Mutating a nanobody against a DUF559 domain-containing protein

The target was a DUF559 domain-containing protein from Paenibacillaceae, possibly just one domain of it: MDHRFETAYERMMEKALADSSSERKRRLLEKAQAEKTMLANVWWPAVGHLDDLHPEYEMADFKGGTRFADYAYLPPLPFRLIVEIDGFGPHWRDVSRWKFADDLQRQNHLLIEGWNILRFAFDDINEKPRRCQRSLLMGLAKWGGMLKTGQLALDVYDPFGKKDAV

The starting nanobody, numbered sequentially along its chain, was: QVQLQESGGGLVQPGGSLRLSCAASGSILFISSMGWYRQAPGKQREQVATIYYPGHKEYADSVKGRFTISRDNAKNTVYLQMNSLKPEDTAVYYCNARFVTYDSDLQDSWGQGTQVTVSS

Predicted complex (target, then binder):
Amino acid sequence: MDHRFETAYERMMEKALADSSSERKRRLLEKAQAEKTMLANVWWPAVGHLDDLHPEYEMADFKGGTRFADYAYLPPLPFRLIVEIDGFGPHWRDVSRWKFADDLQRQNHLLIEGWNILRFAFDDINEKPRRCQRSLLMGLAKWGGMLKTGQLALDVYDPFGKKDAV
Amino acid sequence: QVQLQESGGGLVQPGGSLRLSCAASGSILFISSMGWYRQAPGKQREQVATIYYPGHKEYADSVKGRFTISRDNAKNTVYLQMNSLKPEDTAVYYCNARFVTYDSDLQDSWGQGTQVTVSS
């Protein structure tokens, strides 16, 4: 029974909707099904709670405009993570070569700005959720400093981030 | 293969305290949660307390304010401090961990259980 998940999801969405721009609100409502499916099939089974997740996270692009990430994970730890759900279908590349190229450059800019990124195909979320869960947990283990020797950086924290976490 | 070893159970009078420990060992890449469940005779196993990465905690309503879960990440060990024990807390307490290894997807493991008896 997923009563805990549904309660956590409703609370996360209420918080996101209450303090959002008109554009973010519209995106939250339009994209809810795919984004909720990623949580139900991947994030919740792997992590068990939705703390510090921000759906349709609003961010500046390099051209002075605004872009949105499907999720930003911003825990009280020295890393930050973008999680993206990518569609697949016969029309994806046929619709716009510019969109494909723009998406690649967007990812490059996020990496340069210091974001960690995980991307999951929508089909994998539905058909191979355990593979997605494993990738997520491997990322959290690496970036969060929760390896077996794990928290040695807590007392001797390098201002450049995670290089002491391994 | 991951093994969970519980300790700290026993017989205690009502109002007393016990501290349970559970250590995980084996080839573990990452533990996403550790926690405690309990089962009294003739009843279904129920969650008592769970600690999730990186620190989120959940408690059953029946133990809130009396039990405290904590984790030592360096030792892959979870603790359950049980205060103000009642006869209704009598059960076998099982440790659970959800984890990944280098060779496997997310799975969980269970300890063999430790008996807690609260009786006059």

Nothing was measured experimentally; all structures and effects on binding are computational predictions.

The first mutant carried p.Leu106Ile, and its predicted classification was affinity-reducing. In the parent, meaning the best design so far, Leu106 of the binder's CDR3 rested against target Leu137. Isoleucine kept that contact and reached target Gln133, but the pose shifted. Binder Leu29 gained a contact with target Leu147, while binder Thr101 lost its backbone hydrogen bond to target Arg134. Isoleucine branches closer to the backbone than leucine, which may have disturbed the loop. The parent was kept.

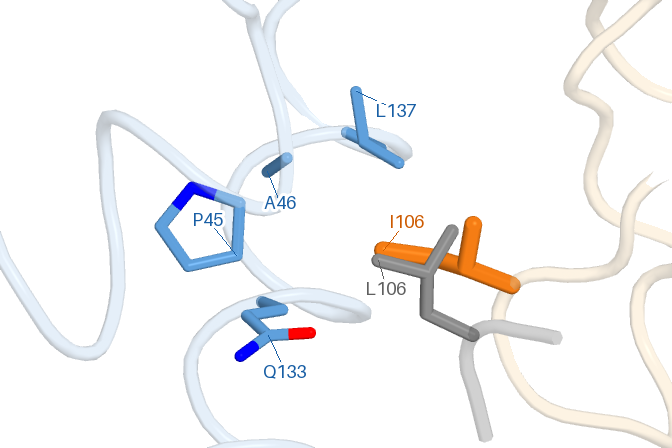
Binder p.Leu106Ile near target Pro45, Ala46, Gln133 and Leu137, with the old side chain in gray, the new one in orange and target residues in blue. Only one of the repeated predictions is pictured each time, with dashes for its possible hydrogen bonds; the text counts only contacts that most of the models share.

For p.Phe30Val with p.Ser32Leu, both in CDR1, the model expected binding to fall sharply. Binder Phe30 had covered a hydrophobic patch of target Leu137, Leu140, Ala141 and Met146, and binder Ser32 had hydrogen-bonded to the backbone of target Ala46. The mutant could not be placed reliably. Valine covers less surface than phenylalanine, and leucine is bulkier than serine and has no hydroxyl, so either mutation could have been responsible. Neither was kept.

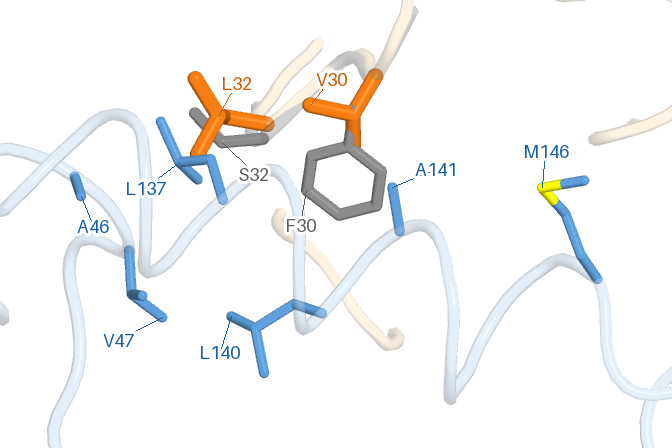
Binder p.Phe30Val and p.Ser32Leu near target Ala46, Leu137, Leu140, Ala141 and Met146.

In this model, p.Arg98Val with p.Leu106Gln appeared to leave the binder worse at binding the target. Arg98, in the binder's CDR3, had hydrogen-bonded to the backbone of target Pro45, whereas the short, nonpolar valine made no lasting contact. In a shifted pose, binder Gln106 took over the bond to Pro45 and still touched target Leu137. That exchange apparently did not compensate, though the mutations' separate effects were unknown. The parent stayed.

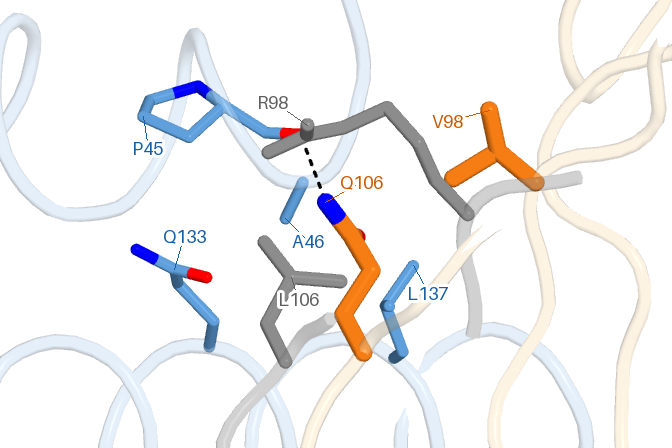
Binder p.Arg98Val and p.Leu106Gln near target Pro45, Ala46, Gln133 and Leu137.

The mutant p.Leu106Asp was classed by the prediction as strongly affinity-reducing. The binder's leucine had lain against target Leu137, and with aspartate no dependable pose emerged. A carboxylate is costly to strip of water and probably suited this hydrophobic neighbour poorly. The mutation was discarded.

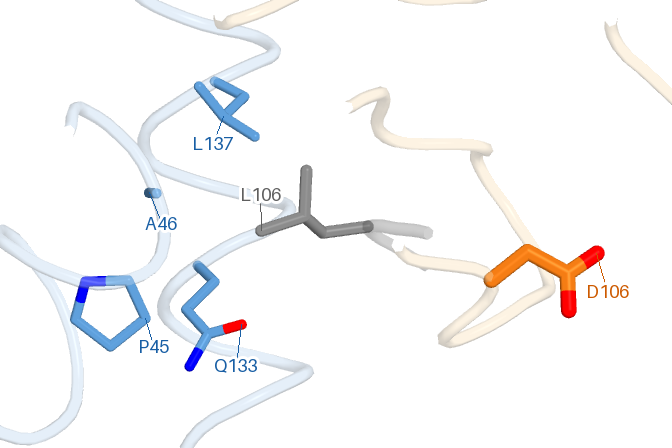
Binder p.Leu106Asp, laid onto the parent's pose, near target Pro45, Ala46, Gln133 and Leu137.

For p.Tyr52Leu with p.Tyr53Leu, in CDR2, binding was expected to drop steeply. Binder Tyr52 had hydrogen-bonded to target Arg4 and leaned on target Gly48 and His49. Binder Tyr53 had nestled among target Leu77, Leu140 and Met146, with a backbone hydrogen bond to His49. The model found no convincing placement for the mutant. Leucine is hydrophobic but may have been a poor substitute for a broad, flat ring at one or both sites. The tyrosines stayed.

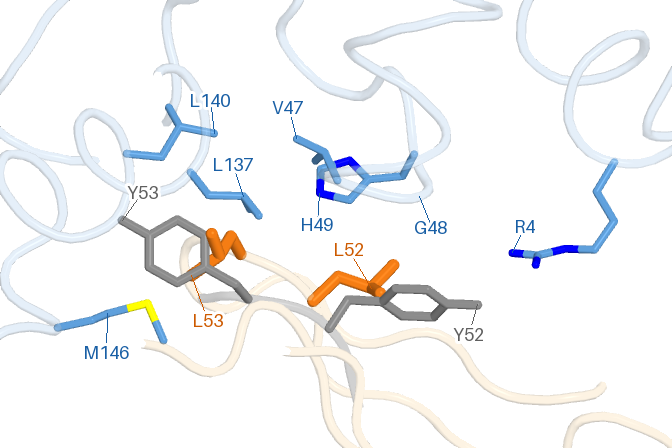
Binder p.Tyr52Leu and p.Tyr53Leu near target Arg4, Gly48, His49, Leu140 and Met146.

As modelled, p.Ser104Asp appeared to make the binder far worse at binding the target. Ser104, in the binder's CDR3, had formed a backbone hydrogen bond with target Arg134, and the mutant's pose was too uncertain to interpret. The contacts did not explain this, since aspartate has the same backbone and might even seem attractive beside an arginine. Perhaps the loop's shape depended on serine. The parent was retained.

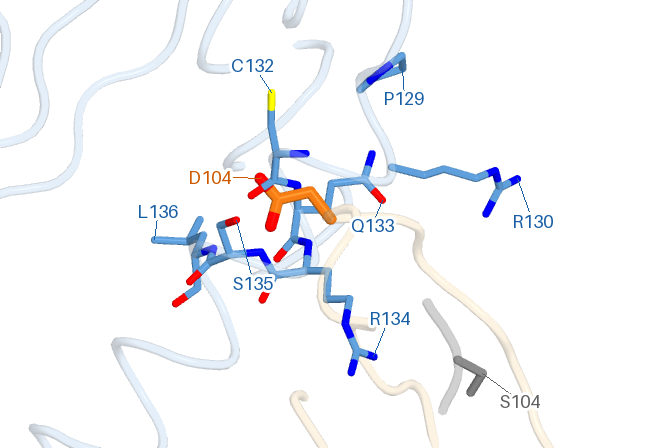
Binder p.Ser104Asp, laid onto the parent's pose, near target Arg130, Gln133 and Arg134.

The predicted classification of p.Ile28Asp was affinity-neutral. Ile28, in the binder's CDR1, had no consistent target contact, and aspartate only grazed target Thr149. As the pose shifted, binder Phe30 traded target Leu137 and Met146 for Met138. Binder Ser32 reached target Leu137 and binder Tyr53 hydrogen-bonded to the backbone of target Leu140, but binder Thr101 lost its bond to target Arg134. These changes may have roughly cancelled at a position peripheral enough to tolerate a charge. The mutation was not carried forward.

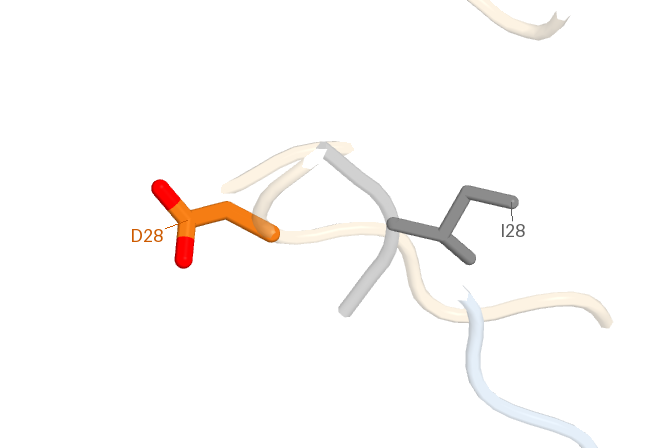
Binder p.Ile28Asp, with the parent laid onto the mutant's pose and no target residue close enough to draw.

For p.Leu106Ala, the model expected a large fall in binding. Replacing the binder's leucine, which had touched target Leu137, left no trustworthy pose. Alanine adds neither charge nor bulk, so the result suggested that the size of the hydrophobic side chain mattered, while the earlier isoleucine mutant suggested that its shape did too. Leucine remained.

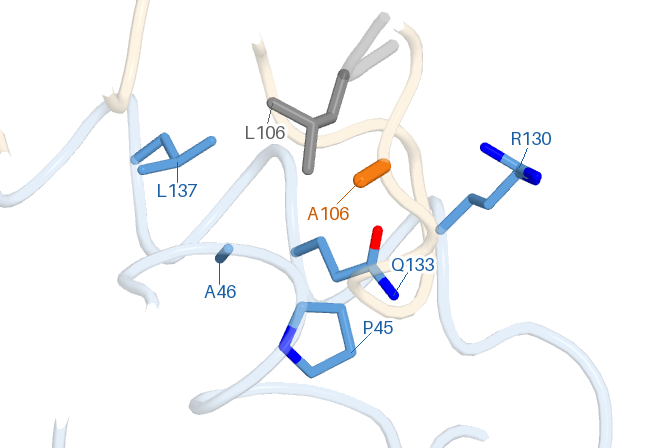
Binder p.Leu106Ala, laid onto the parent's pose, near target Pro45, Ala46, Arg130, Gln133 and Leu137.

In the prediction, p.His56Thr left the binder much worse at binding the target. His56, in the binder's CDR2, had pressed against target His49 and Asp51 and hydrogen-bonded to Asp51. The mutant did not settle into a credible pose. Threonine can also form hydrogen bonds, but it probably lacked the reach and flat surface of the imidazole ring. The parent was unchanged.

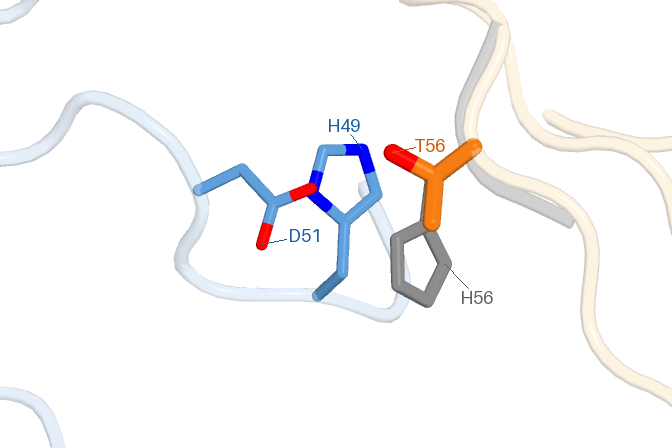
Binder p.His56Thr, laid onto the parent's pose, near target His49 and Asp51.

The mutant combining p.His56Asn and p.Tyr102Gly was predicted to be affinity-reducing. It took a different pose altogether. Binder Asn56 met the target's Leu29 instead of His49 and Asp51. In CDR3, binder Tyr102 had made a backbone hydrogen bond with target Arg134, whereas glycine merely brushed target Phe88. Losing the histidine ring, loosening the loop with glycine, or both may have undone the original arrangement. Neither mutation was adopted.

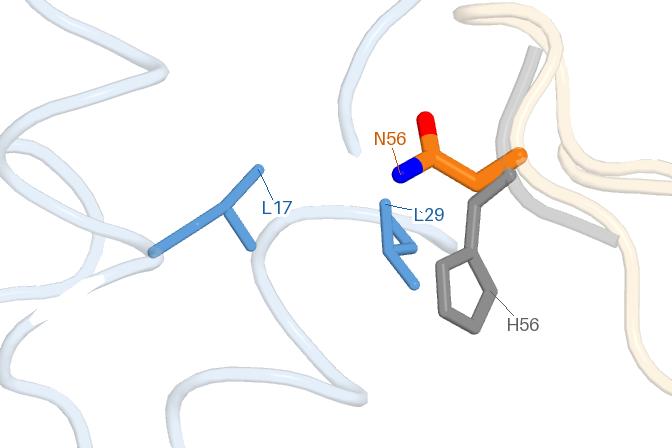
Binder p.His56Asn near target Leu17 and Leu29, with the parent laid onto the mutant's pose.

For p.Tyr53Asn, computed binding fell sharply. The binder's tyrosine ring had sat among target Leu77, Leu140 and Met146, and with asparagine the model could not locate the binder with any certainty. A small polar amide would be expected to fill this hydrophobic pocket poorly and find few hydrogen-bonding partners there. The parent was kept.

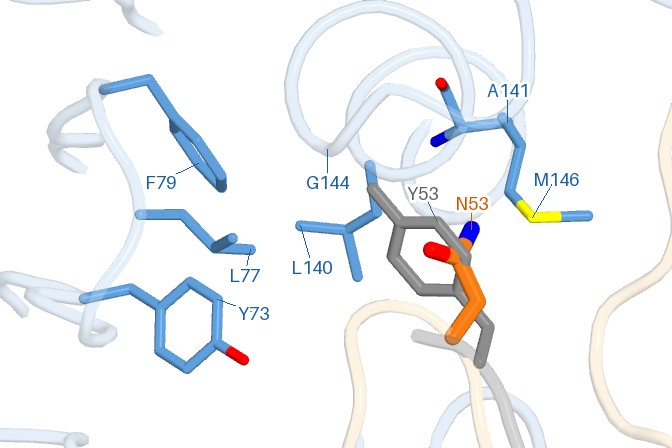
Binder p.Tyr53Asn near target Tyr73, Leu77, Leu140, Gly144 and Met146.

In this model, p.Tyr53Phe appeared to leave the binder better at binding the target. Binder Phe53 preserved the backbone hydrogen bond to target His49 and the contacts with target Leu77, Leu140 and Met146, and in a shifted pose it also reached target Gly144. Phenylalanine is tyrosine without the hydroxyl. Read alongside the asparagine mutant and the leucine pair, this suggested a pocket that favored an aromatic ring with no polar tip. This mutant became the parent.

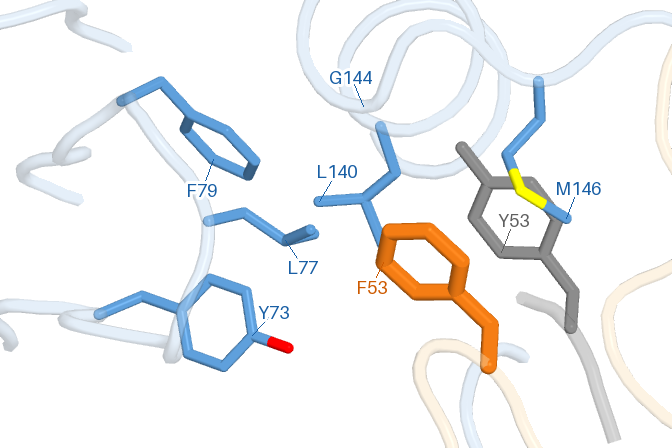
Binder p.Tyr53Phe near target Tyr73, Leu77, Leu140, Gly144 and Met146.

The mutant p.Val100Ile received a predicted classification of affinity-enhancing. Val100, in the binder's CDR3, had touched target Leu137, and isoleucine held that contact while extending to target Met138. Both side chains branch next to the backbone, so the extra carbon probably covered more of the target helix without changing the loop's preferred shape. The new parent carried both Phe53 and Ile100.

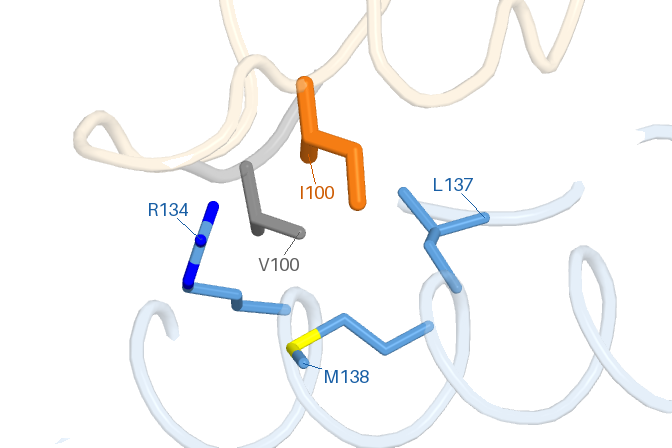
Binder p.Val100Ile near target Arg134, Leu137 and Met138.

For p.Tyr52Leu with p.Leu106Glu, the model expected binding to decline steeply. In the current parent, binder Tyr52 lay against target Gly48 and His49, while binder Leu106 touched target Leu137 and made a backbone hydrogen bond with target Arg130. No reliable complex was obtained for the mutant. Removing the ring and placing a charge beside a hydrophobic surface both echoed earlier losses, but their effects could not be separated. Both mutations were dropped.

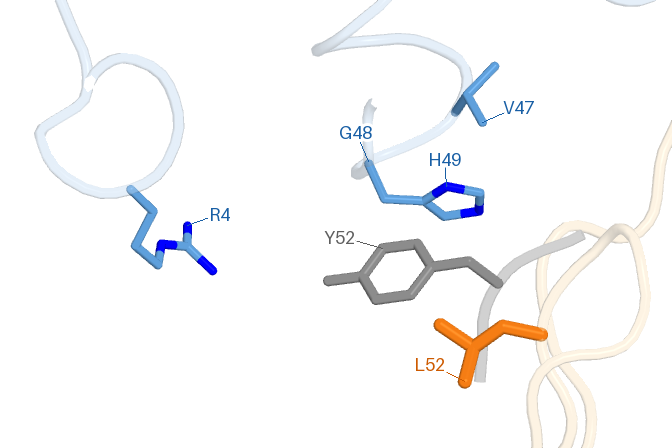
Binder p.Tyr52Leu near target Arg4, Val47, Gly48 and His49.

As modelled, p.Gly55Asp with p.Phe99Gly appeared to make the binder better at binding the target. Neither binder position, 55 in CDR2 or 99 in CDR3, had a persistent target contact before or after. Elsewhere, binder Ile100 gained target Arg134, binder Leu106 moved from target Leu137 to Pro45 and Ala46, and binder Leu29 lost target Leu147. The benefit was presumably indirect, perhaps through a resettling of the loops, and could not be assigned to either mutation. Both passed into the new parent.

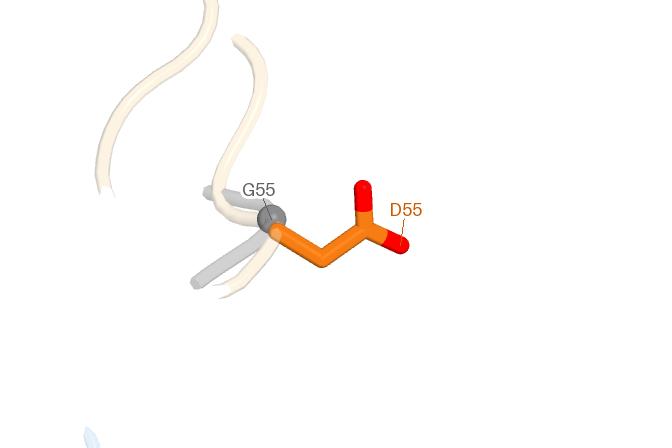
Binder p.Gly55Asp, with no target residue close enough to draw.

The mutant carrying p.Leu29Phe and p.Leu106Ala was classed as affinity-reducing in the prediction. Leu29, in the binder's CDR1, had only skimmed target Arg134, Met138 and Gln151, whereas phenylalanine made fuller contact with target Met138, Ala141 and Leu154. However, binder Ala106 gave up leucine's contacts with target Pro45 and Ala46 and its backbone hydrogen bond to target Arg130, lying only loosely near Arg130, Gln133 and Leu137. Given the earlier alanine mutant, position 106 was the likelier cause, although Phe29 was never tested alone. The parent stood.

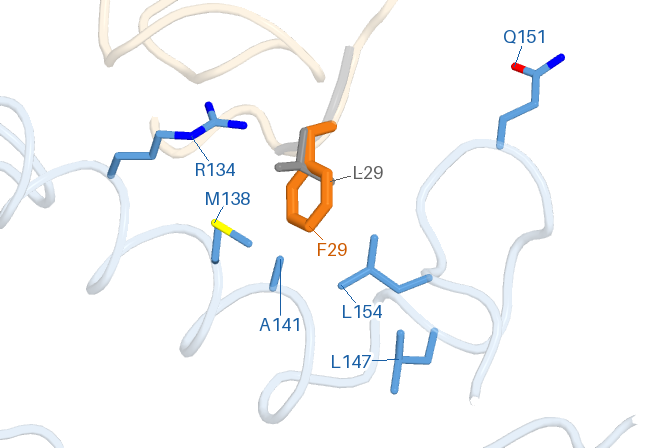
Binder p.Leu29Phe near target Arg134, Met138, Ala141, Gln151 and Leu154.

The best design overall carried p.Tyr53Phe, p.Gly55Asp, p.Phe99Gly and p.Val100Ile. It had a confidently modelled interface and was predicted to bind far better than the starting nanobody. Its sequence was: QVQLQESGGGLVQPGGSLRLSCAASGSILFISSMGWYRQAPGKQREQVATIYFPDHKEYADSVKGRFTISRDNAKNTVYLQMNSLKPEDTAVYYCNARGITYDSDLQDSWGQGTQVTVSS

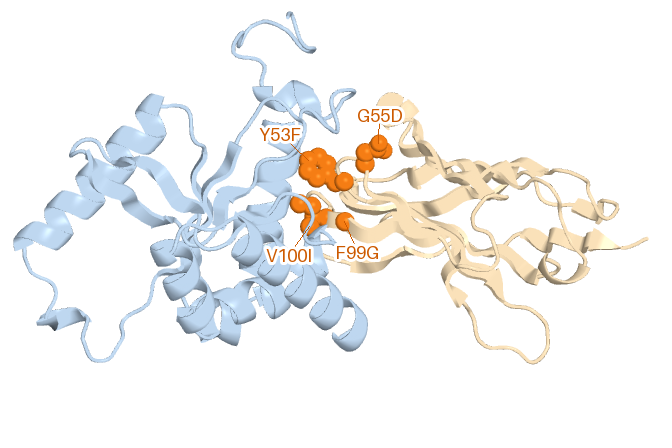
The final complex, with the target in pale blue, the binder in pale orange and the side chains that differ from the start as orange spheres.

Against this target, the predictions favored hydrophobic side chains of well-matched size and shape. These were binder Phe53 among target Leu77, Leu140, Gly144 and Met146, binder Ile100 against target Arg134 and Leu137, and binder Leu106 beside target Pro45 and Ala46. Binder Phe30, on target Leu137, Ala141 and Leu147, and Tyr52, on target Gly48 and His49, also carried the interface, though they were mutated only in pairs. Binder Asp55 and Gly99 were favored together, away from direct contact.

The favored design surrounded this core with polar anchors. Binder His56 bonded to target Asp51, binder Tyr52 and Glu58 engaged target Arg4, and binder Ser32 and Arg98 reached the target backbone at Ala46 and Pro45, respectively. The binder's backbone at Thr101, Tyr102 and Ser104 held target Arg134, and binder Asp105 formed a salt bridge with target Arg130. The predictions argued against a small polar residue at binder position 53, threonine at 56, aspartate at 104, and shrinking, rebranching or charging Leu106.